User: The target is an Asp23/Gls24 family envelope stress response protein from Georgenia: MAEQRGAVRVTDRVVERIARTAVLQVDGVAPEGSTTGAIGGALGRTYPRVDCTVAGDHVRVSVEIEMLWPASAARVAREVQEAVADQLGRYAGLRADTVHVLVARVAAAAQEPRRVQ

The starting binder is a nanobody, numbered sequentially rather than by an antibody scheme: QVQLQESGGGLVQAGGSLRLSCAASGNILSKHINGWYRQAPGKEREFVAAISSDDNTGYADSVKGRFTISRDNAKNTVYLQMNSLKPEDTAVYYCASGNRYYWGQGTQVTVSS

Predicted starting complex, target first:
Amino acid sequence: MAEQRGAVRVTDRVVERIARTAVLQVDGVAPEGSTTGAIGGALGRTYPRVDCTVAGDHVRVSVEIEMLWPASAARVAREVQEAVADQLGRYAGLRADTVHVLVARVAAAAQEPRRVQ
Amino acid sequence: QVQLQESGGGLVQAGGSLRLSCAASGNILSKHINGWYRQAPGKEREFVAAISSDDNTGYADSVKGRFTISRDNAKNTVYLQMNSLKPEDTAVYYCASGNRYYWGQGTQVTVSS
């Protein structure tokens, strides 16, 4: 128990979870475990990949995503940046001075559909 | 628990038209990219058309100018208007939504010469 009872403490794990959730809400960001889930999971290459570095009340965020065409890469990247900064500010009280977004893959068409079976 | 249900498939003569519908059991279509895919016998499933939440659309080259994707958020339904149909368009057509996490069971489209 840190400074006081009832105070909300935000761990690095919570910060990462808030950012990941924000990323996944943006239209055009592929869900976790999509086309690369089975193979990517075996190699540790699942998207989105989120890294947060907290210093005081500031955070630096790096995000790698798989994007779904025909979503615009420029729009998706901008909305990810905005959503991450907003959600970290709102729910963690952190100021995201830098949110770097890398579109690591573009899924132009589904070649192997993921069925809900 | 989200289910997608395609309808509107059938047998049509070349040059004819069909309109496919994809209805969702949840209110997810307005917030997600939605798409149509098709699979002909002996071929891999291929992309046909998709529409993003802000109405950006994309089409496979083989259907561009003949097919139109649209969305009615009030009815929670995505449509594929297929005009100038060719025998090569014969396939099972699948609807996908939720950043392509959810798929329907498919509807058969058969275009006769």

Where does it sit?

Model: Mostly on the target's loops, around Asp27 to Pro31, Trp69 to Ser72 and Ala108 onward, plus Leu68 in a strand and Arg75 in a helix. All structures and binding effects here are computed, not measured in a laboratory. Each mutant is built on and compared with the best design so far, the reference.

User: In CDR1, Lys31 grazes target Asp27, while Ile33 bonds to Asp27 through its backbone and rests on the target's Leu68 and Pro70. What's the verdict on K31H/I33R?

Model: Favourable: predicted binding improves greatly, and this becomes the reference. The pose shifts. His31 still only grazes Asp27. Arg33 keeps the Asp27 and Leu68 contacts, loses Pro70, and hydrogen-bonds to the target backbone at Trp69 and Ala108. Binder Ser53 also gains a bond to target Arg75. The new bonds plausibly help, but neither swap can be credited separately.

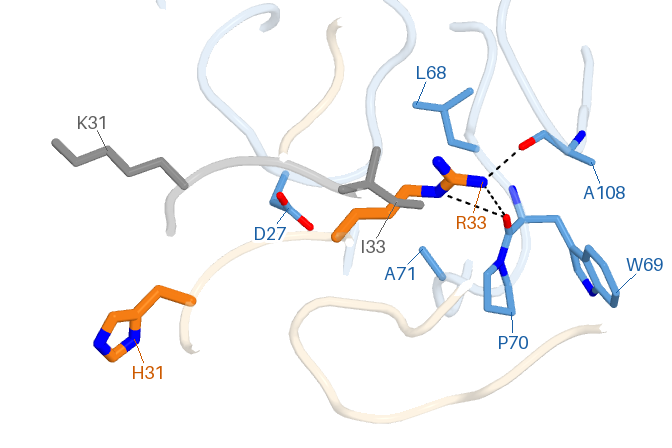
K31H/I33R near target Asp27, Leu68, Trp69 and Ala108, with old side chains gray, new ones orange and target residues blue. Each close-up shows one of several predicted models, with close polar atoms joined by dashes; a bond that most other predictions lack is treated as absent in the text.

User: Ser53 in CDR2 hydrogen-bonds to the target's Asp27 and Arg75. Is S53T expected to increase affinity?

Model: No, a decrease is expected. Thr53 keeps the Arg75 bond and touches Asp27 without bonding to it, while the binder's Ser52, Asp54 and Asn56 each lose contact with part of the site. The extra methyl probably nudges a closely fitted loop out of place.

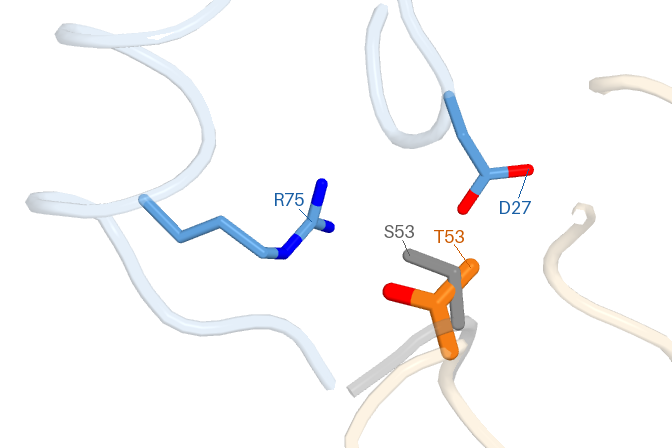
S53T beside target Asp27 and Arg75.

User: Gly58 in CDR2 brushes target Trp69 and Pro70. Asn99 in CDR3 hydrogen-bonds to the target backbone at Val26, Gly28 and Val29. Evaluate G58I/N99K.

Model: Predicted affinity falls sharply, and no reliable binding pose emerges. Lysine cannot reproduce the way asparagine's short amide both donates and accepts hydrogen bonds, and isoleucine adds bulk where there was none. Either could be responsible.

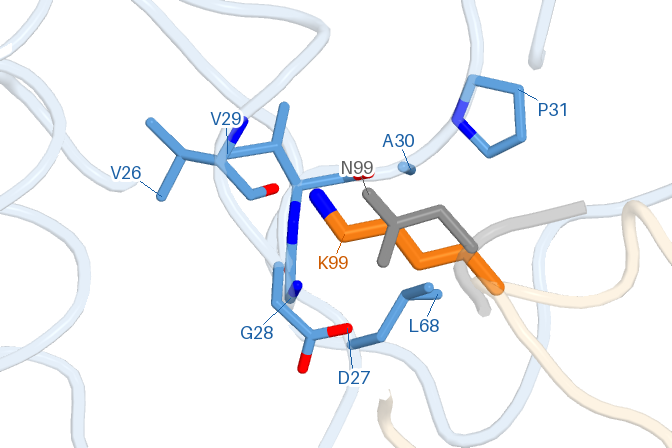
N99K placed on the reference pose, near target Val26, Gly28 and Val29.

User: What's the verdict on G58L alone, at that same light contact with Trp69 and Pro70?

Model: Unfavourable, with much weaker predicted binding. The model finds no convincing placement. Glycine may matter because it lets the target's Trp69 and Pro70 come close, leaving no room for leucine.

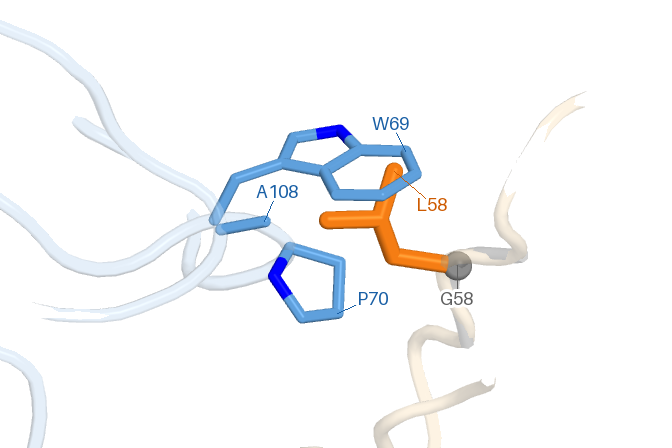
G58L placed on the reference pose, near target Trp69, Pro70 and Ala108.

User: Its neighbour Tyr59 only skims target Trp69. Should Y59L raise affinity?

Model: No real change is expected, so the reference stands. Leu59 skims Trp69 just as lightly, suggesting that the tyrosine ring contributes little. Binder Tyr101 loses a contact with target Ala109 at no apparent cost.

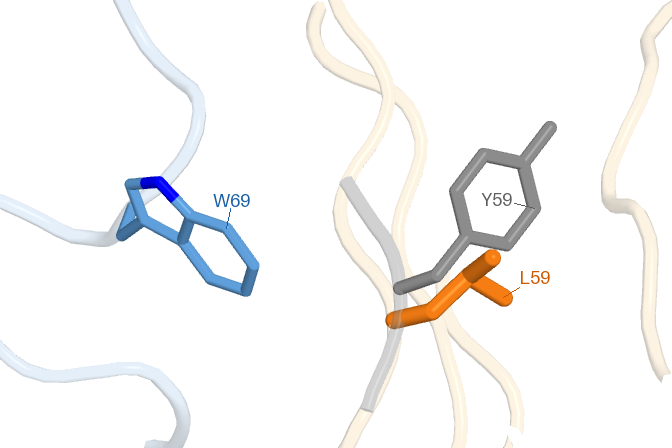
Y59L beside target Trp69.

User: Back at Ser53, with its bonds to target Asp27 and Arg75, evaluate S53Y.

Model: Computed affinity drops steeply, and the complex has no dependable pose. Tyrosine keeps a hydroxyl but carries it at the far end of a large ring, probably too bulky for the space serine fills.

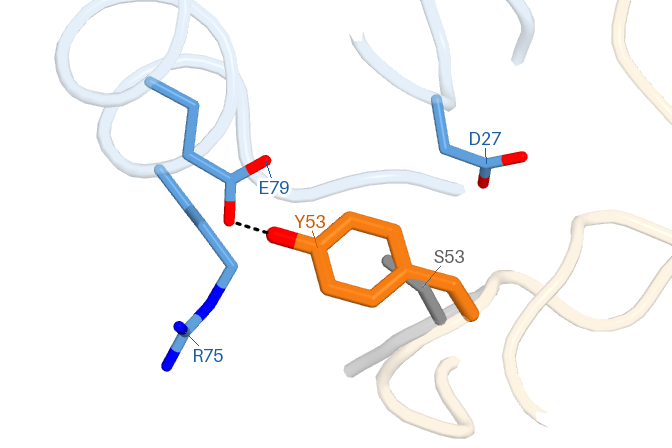
S53Y among target Asp27, Arg75 and Glu79.

User: Gly58 lies near the rings of target Trp69 and Pro70. What's the verdict on G58Y?

Model: Strongly unfavourable for predicted binding, with no trustworthy pose. Aromatic side chains often stack well on tryptophan or proline, but stacking takes space that seems to be missing here.

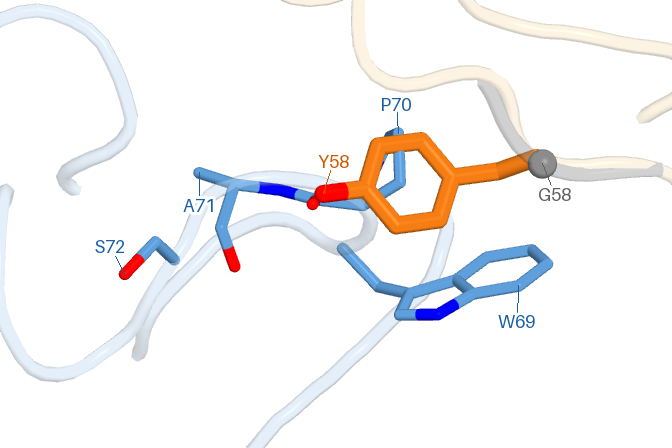
G58Y placed on the reference pose, near target Trp69, Pro70 and Ala71.

User: Asp54 in CDR2 lies against target Arg75 and forms a salt bridge with it. Is D54E expected to increase affinity?

Model: Yes, an increase is expected, and this mutant is the new reference. Glu54 keeps the salt bridge, adds contact with the target's Ala71 and Ser72, and hydrogen-bonds to the Ser72 backbone. The extra methylene apparently lets the same charge reach more partners, although binder Ser53 no longer sits against Asp27.

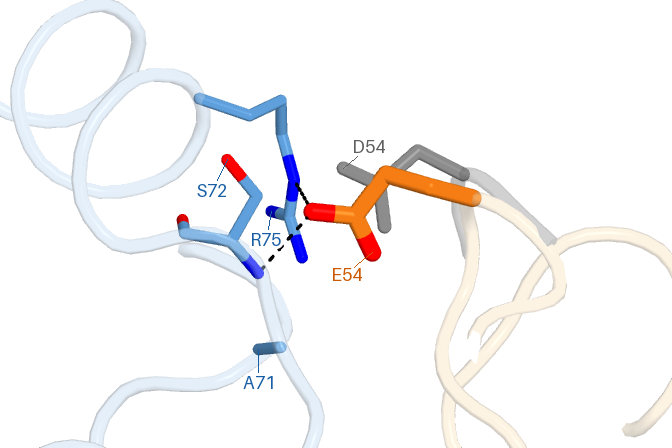
D54E with target Ala71, Ser72 and Arg75.

User: Gly58 still brushes target Trp69 and Pro70, and Tyr101 in CDR3 now has no consistent target contact. Evaluate G58F/Y101L.

Model: Predicted affinity decreases greatly, and no pose is well supported. The earlier swaps at 58 make phenylalanine the likelier cause, but this pair cannot separate the two.

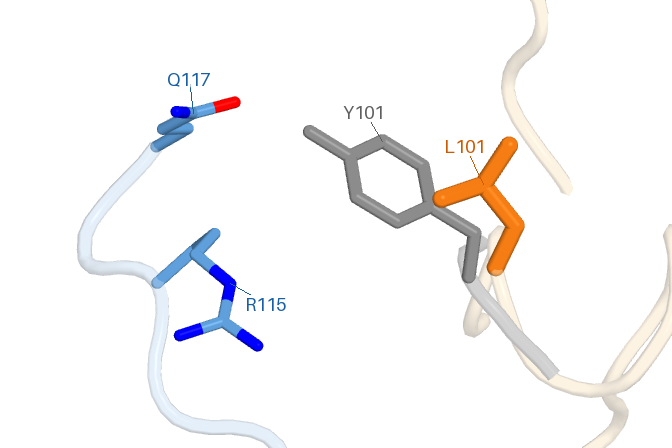
Y101L placed on the reference pose, with target Arg115 and Gln117.

User: Then what's the verdict on G58F by itself, next to Trp69 and Pro70?

Model: Unfavourable: modelled binding is far weaker. The nanobody adopts a different pose, in which Phe58 has no lasting target contact. This swap is enough to do the damage, probably through crowding, and the effect of Y101L stays unknown.

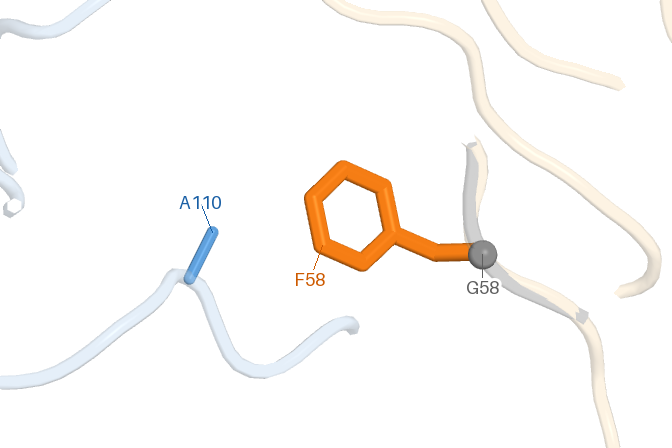
G58F near target Ala110, with the reference laid onto the mutant's pose.

User: Tyr59 has only its glancing contact with target Trp69. Is Y59R expected to help?

Model: No, predicted affinity is about the same, and Tyr59 stays. Arg59 makes the same marginal contact. With aromatic, aliphatic and charged residues all tolerated, this side chain probably lies outside the working interface.

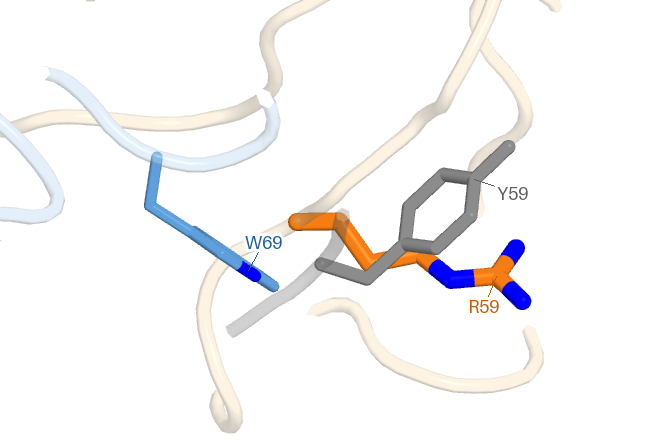
Y59R beside target Trp69.

User: Ser52 in CDR2 nestles against the target's Pro70 and Ala71. Evaluate S52L.

Model: Predicted affinity falls a long way, with no credible pose. Those target residues are nonpolar, which might suit leucine, but serine already reaches them. A larger side chain likely pushes the surfaces apart.

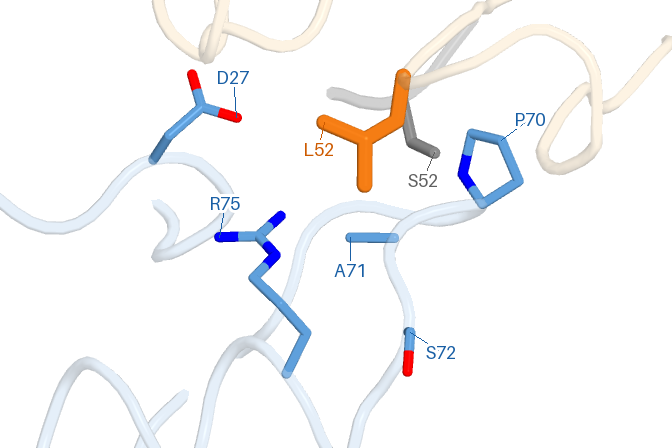
S52L placed on the reference pose, near target Pro70, Ala71 and Arg75.

User: Glu54 holds target Arg75 and the Ser72 backbone. Arg100 in CDR3 rests on target Leu68 and bonds to the Ala109 backbone. What's the verdict on E54Q/R100Y?

Model: Unfavourable, with a large predicted loss of binding. The pose shifts. Gln54 touches Arg75 without the salt bridge or the Ser72 bond, and Tyr100 keeps Leu68 but loses the Ala109 bond. The binder's Ser52, Ser53 and Asn56 lose contacts too. Removing the charge may loosen CDR2, though the tyrosine could share the blame.

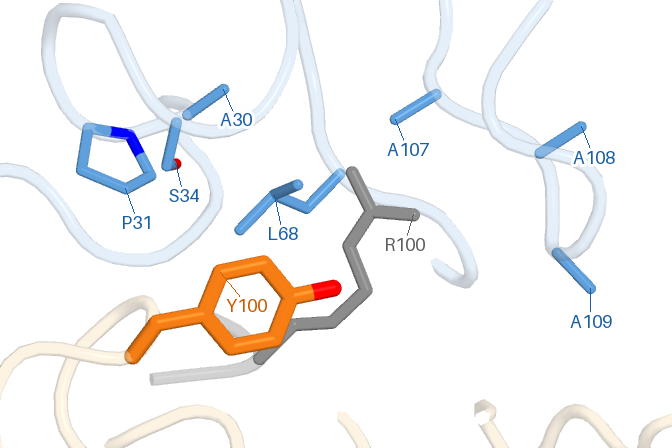
R100Y near target Pro31, Leu68 and Ala109.

User: Arg33 lies on target Leu68, bonds to the Trp69 backbone and uses its own backbone to hold Asp27. Is R33Y expected to increase affinity?

Model: No appreciable change is expected, so Arg33 remains. Tyr33 preserves all those interactions and adds packing against target Trp69 and Pro70. Positive charge therefore seems dispensable. What the two residues share is the length to cover Leu68 and a polar tip that can bond to the target backbone.

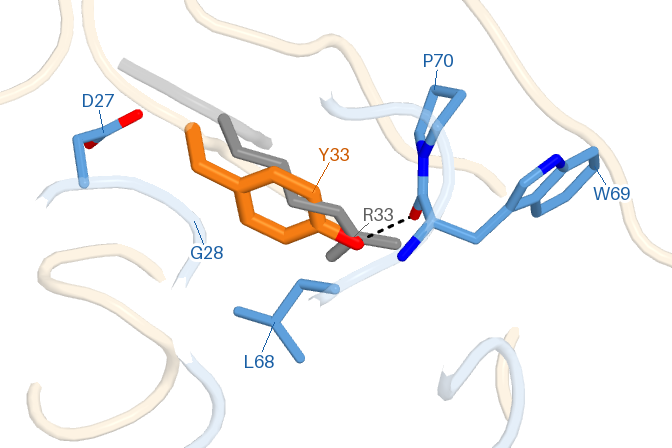
R33Y with target Asp27, Leu68, Trp69 and Pro70.

User: Evaluate G58Q, a polar swap where glycine skims target Trp69 and Pro70.

Model: Computed affinity decreases sharply. The nanobody docks differently, with Gln58 against target Glu112. A flexible polar side chain fares like the hydrophobic ones, which points to size, or a backbone shape that needs glycine, as the constraint.

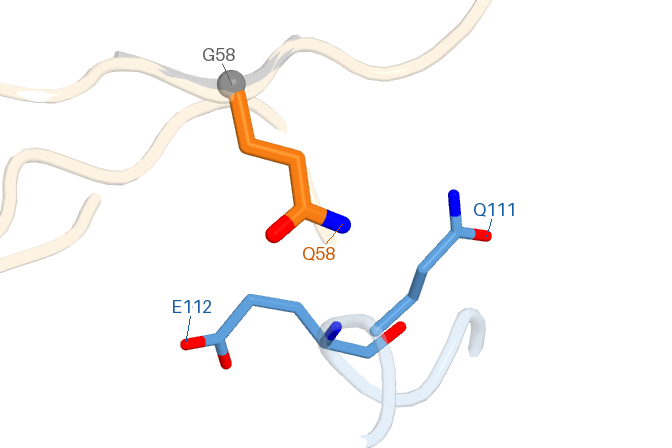
G58Q near target Gln111 and Glu112, with the reference laid onto the mutant's pose.

User: In the current reference, Ser53 hydrogen-bonds to target Arg75. What's the verdict on S53D?

Model: Unfavourable, with far weaker binding predicted. Asp53 does form a salt bridge with Arg75, but it also sits close to the target's acidic Asp27 and Glu79. Binder Glu54 loses its hold on Ser72, and Ser52 loses Ala71. Repulsion and a disturbed loop probably outweigh the new ion pair.

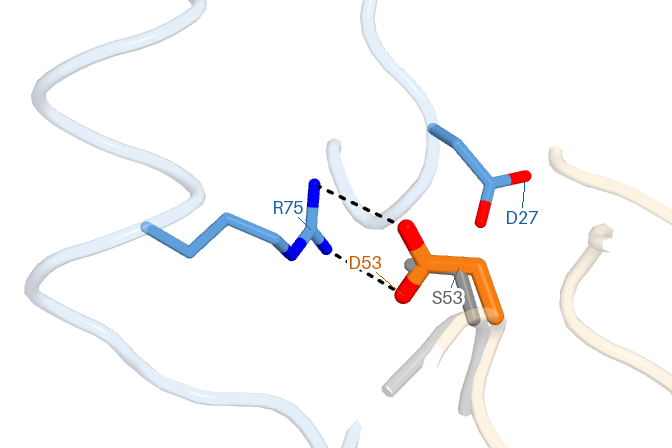
S53D beside target Asp27 and Arg75.

User: Ser52 touches target Pro70 and Ala71, and Asn99 bonds to the target backbone at Val26, Gly28 and Val29. Is S52Y/N99Y expected to raise affinity?

Model: No, a large decrease is expected, and the prediction settles on no clear pose. Both swaps put a ring where a small polar residue fits closely, so either might obstruct the interface.

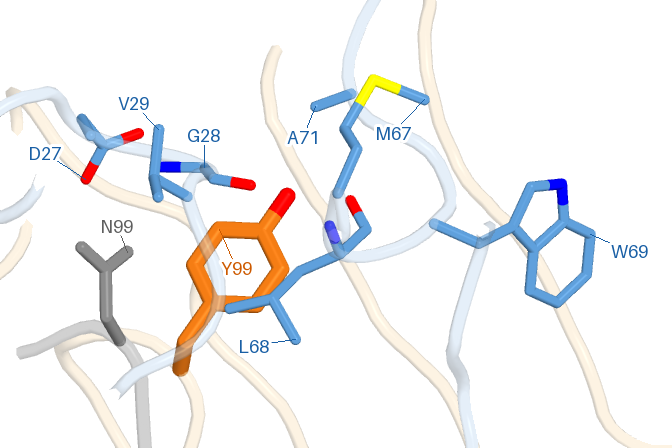
N99Y placed on the reference pose, near target Asp27, Gly28, Val29 and Leu68.

User: Evaluate S52Y alone, against the same Pro70 and Ala71.

Model: Predicted affinity again drops steeply, without a reliable pose. As with leucine, position 52 appears too cramped. Since this swap suffices, the double mutant tells us little about Asn99.

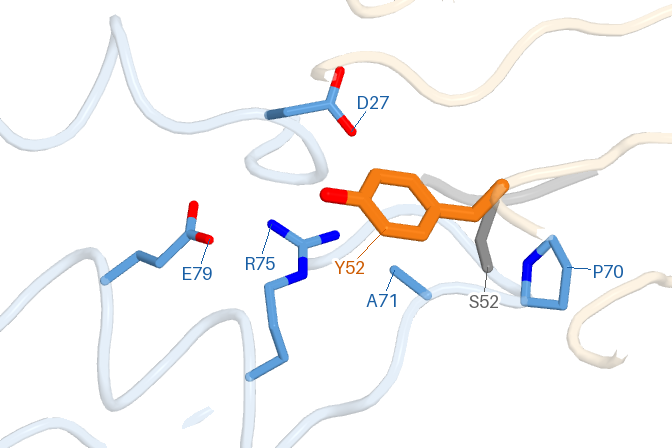
S52Y placed on the reference pose, near target Pro70, Ala71 and Arg75.

User: Arg100 has its contact with target Leu68 and its bond to the Ala109 backbone. What's the verdict on R100L?

Model: Favourable: predicted binding improves, making this the reference. Leu100 gives up the hydrogen bond but packs against the target's Pro31, Leu68 and Ala110. The binder's Tyr101 and Trp103 also gain contacts with target Pro113 and Glu112, respectively. A compact hydrophobic side chain likely suits this nonpolar patch better than a long charged one.

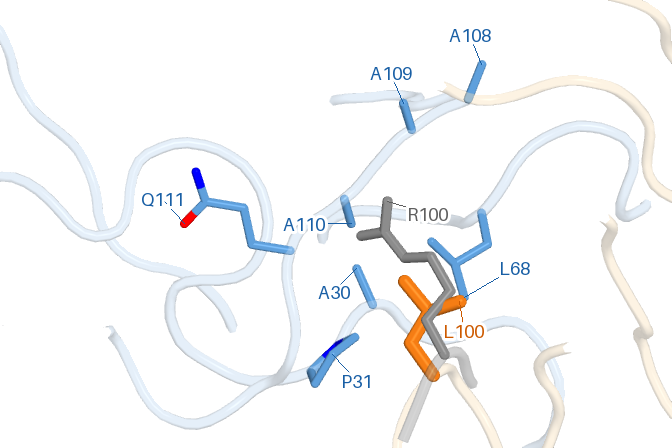
R100L among target Pro31, Leu68, Ala109 and Ala110.

User: Which design comes out best overall?

Model: The one carrying K31H/I33R/D54E/R100L, which has a confidently modelled interface and is predicted to bind far better than the start: QVQLQESGGGLVQAGGSLRLSCAASGNILSHHRNGWYRQAPGKEREFVAAISSEDNTGYADSVKGRFTISRDNAKNTVYLQMNSLKPEDTAVYYCASGNLYYWGQGTQVTVSS

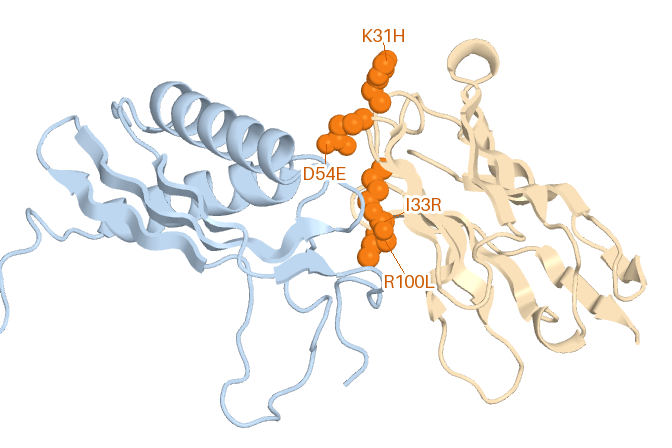
The whole final complex, with the target pale blue, the binder pale orange and the changed side chains as orange spheres.

User: So what does this target want from a binder?

Model: The predictions favour hydrogen bonds to its loop backbones, an acid for Arg75 and nonpolar cover around Leu68. Binder position 33 suits a long side chain with a polar tip, arginine or tyrosine, reaching the target's Trp69 backbone. Position 54 suits glutamate, which spans target Ser72 and Arg75. Position 100 suits leucine, on the patch formed by target Pro31, Leu68 and Ala110.

Binder Asn99 bonds to the target backbone between Leu24 and Val29 and looks worth keeping, though it is never swapped alone. Other binder residues give support: Phe47 lies on target Trp69, Asn56 bonds to the Pro70 backbone, and Arg45 pairs with Glu112.

In CDR2, the predictions favour staying small, with serine at 52 and 53 and glycine at 58. Avoid bulk at those positions, even threonine at 53, and avoid an acid at 53, where target Asp27 and Glu79 lie close. Position 59 tolerates varied side chains but shows no predicted gain.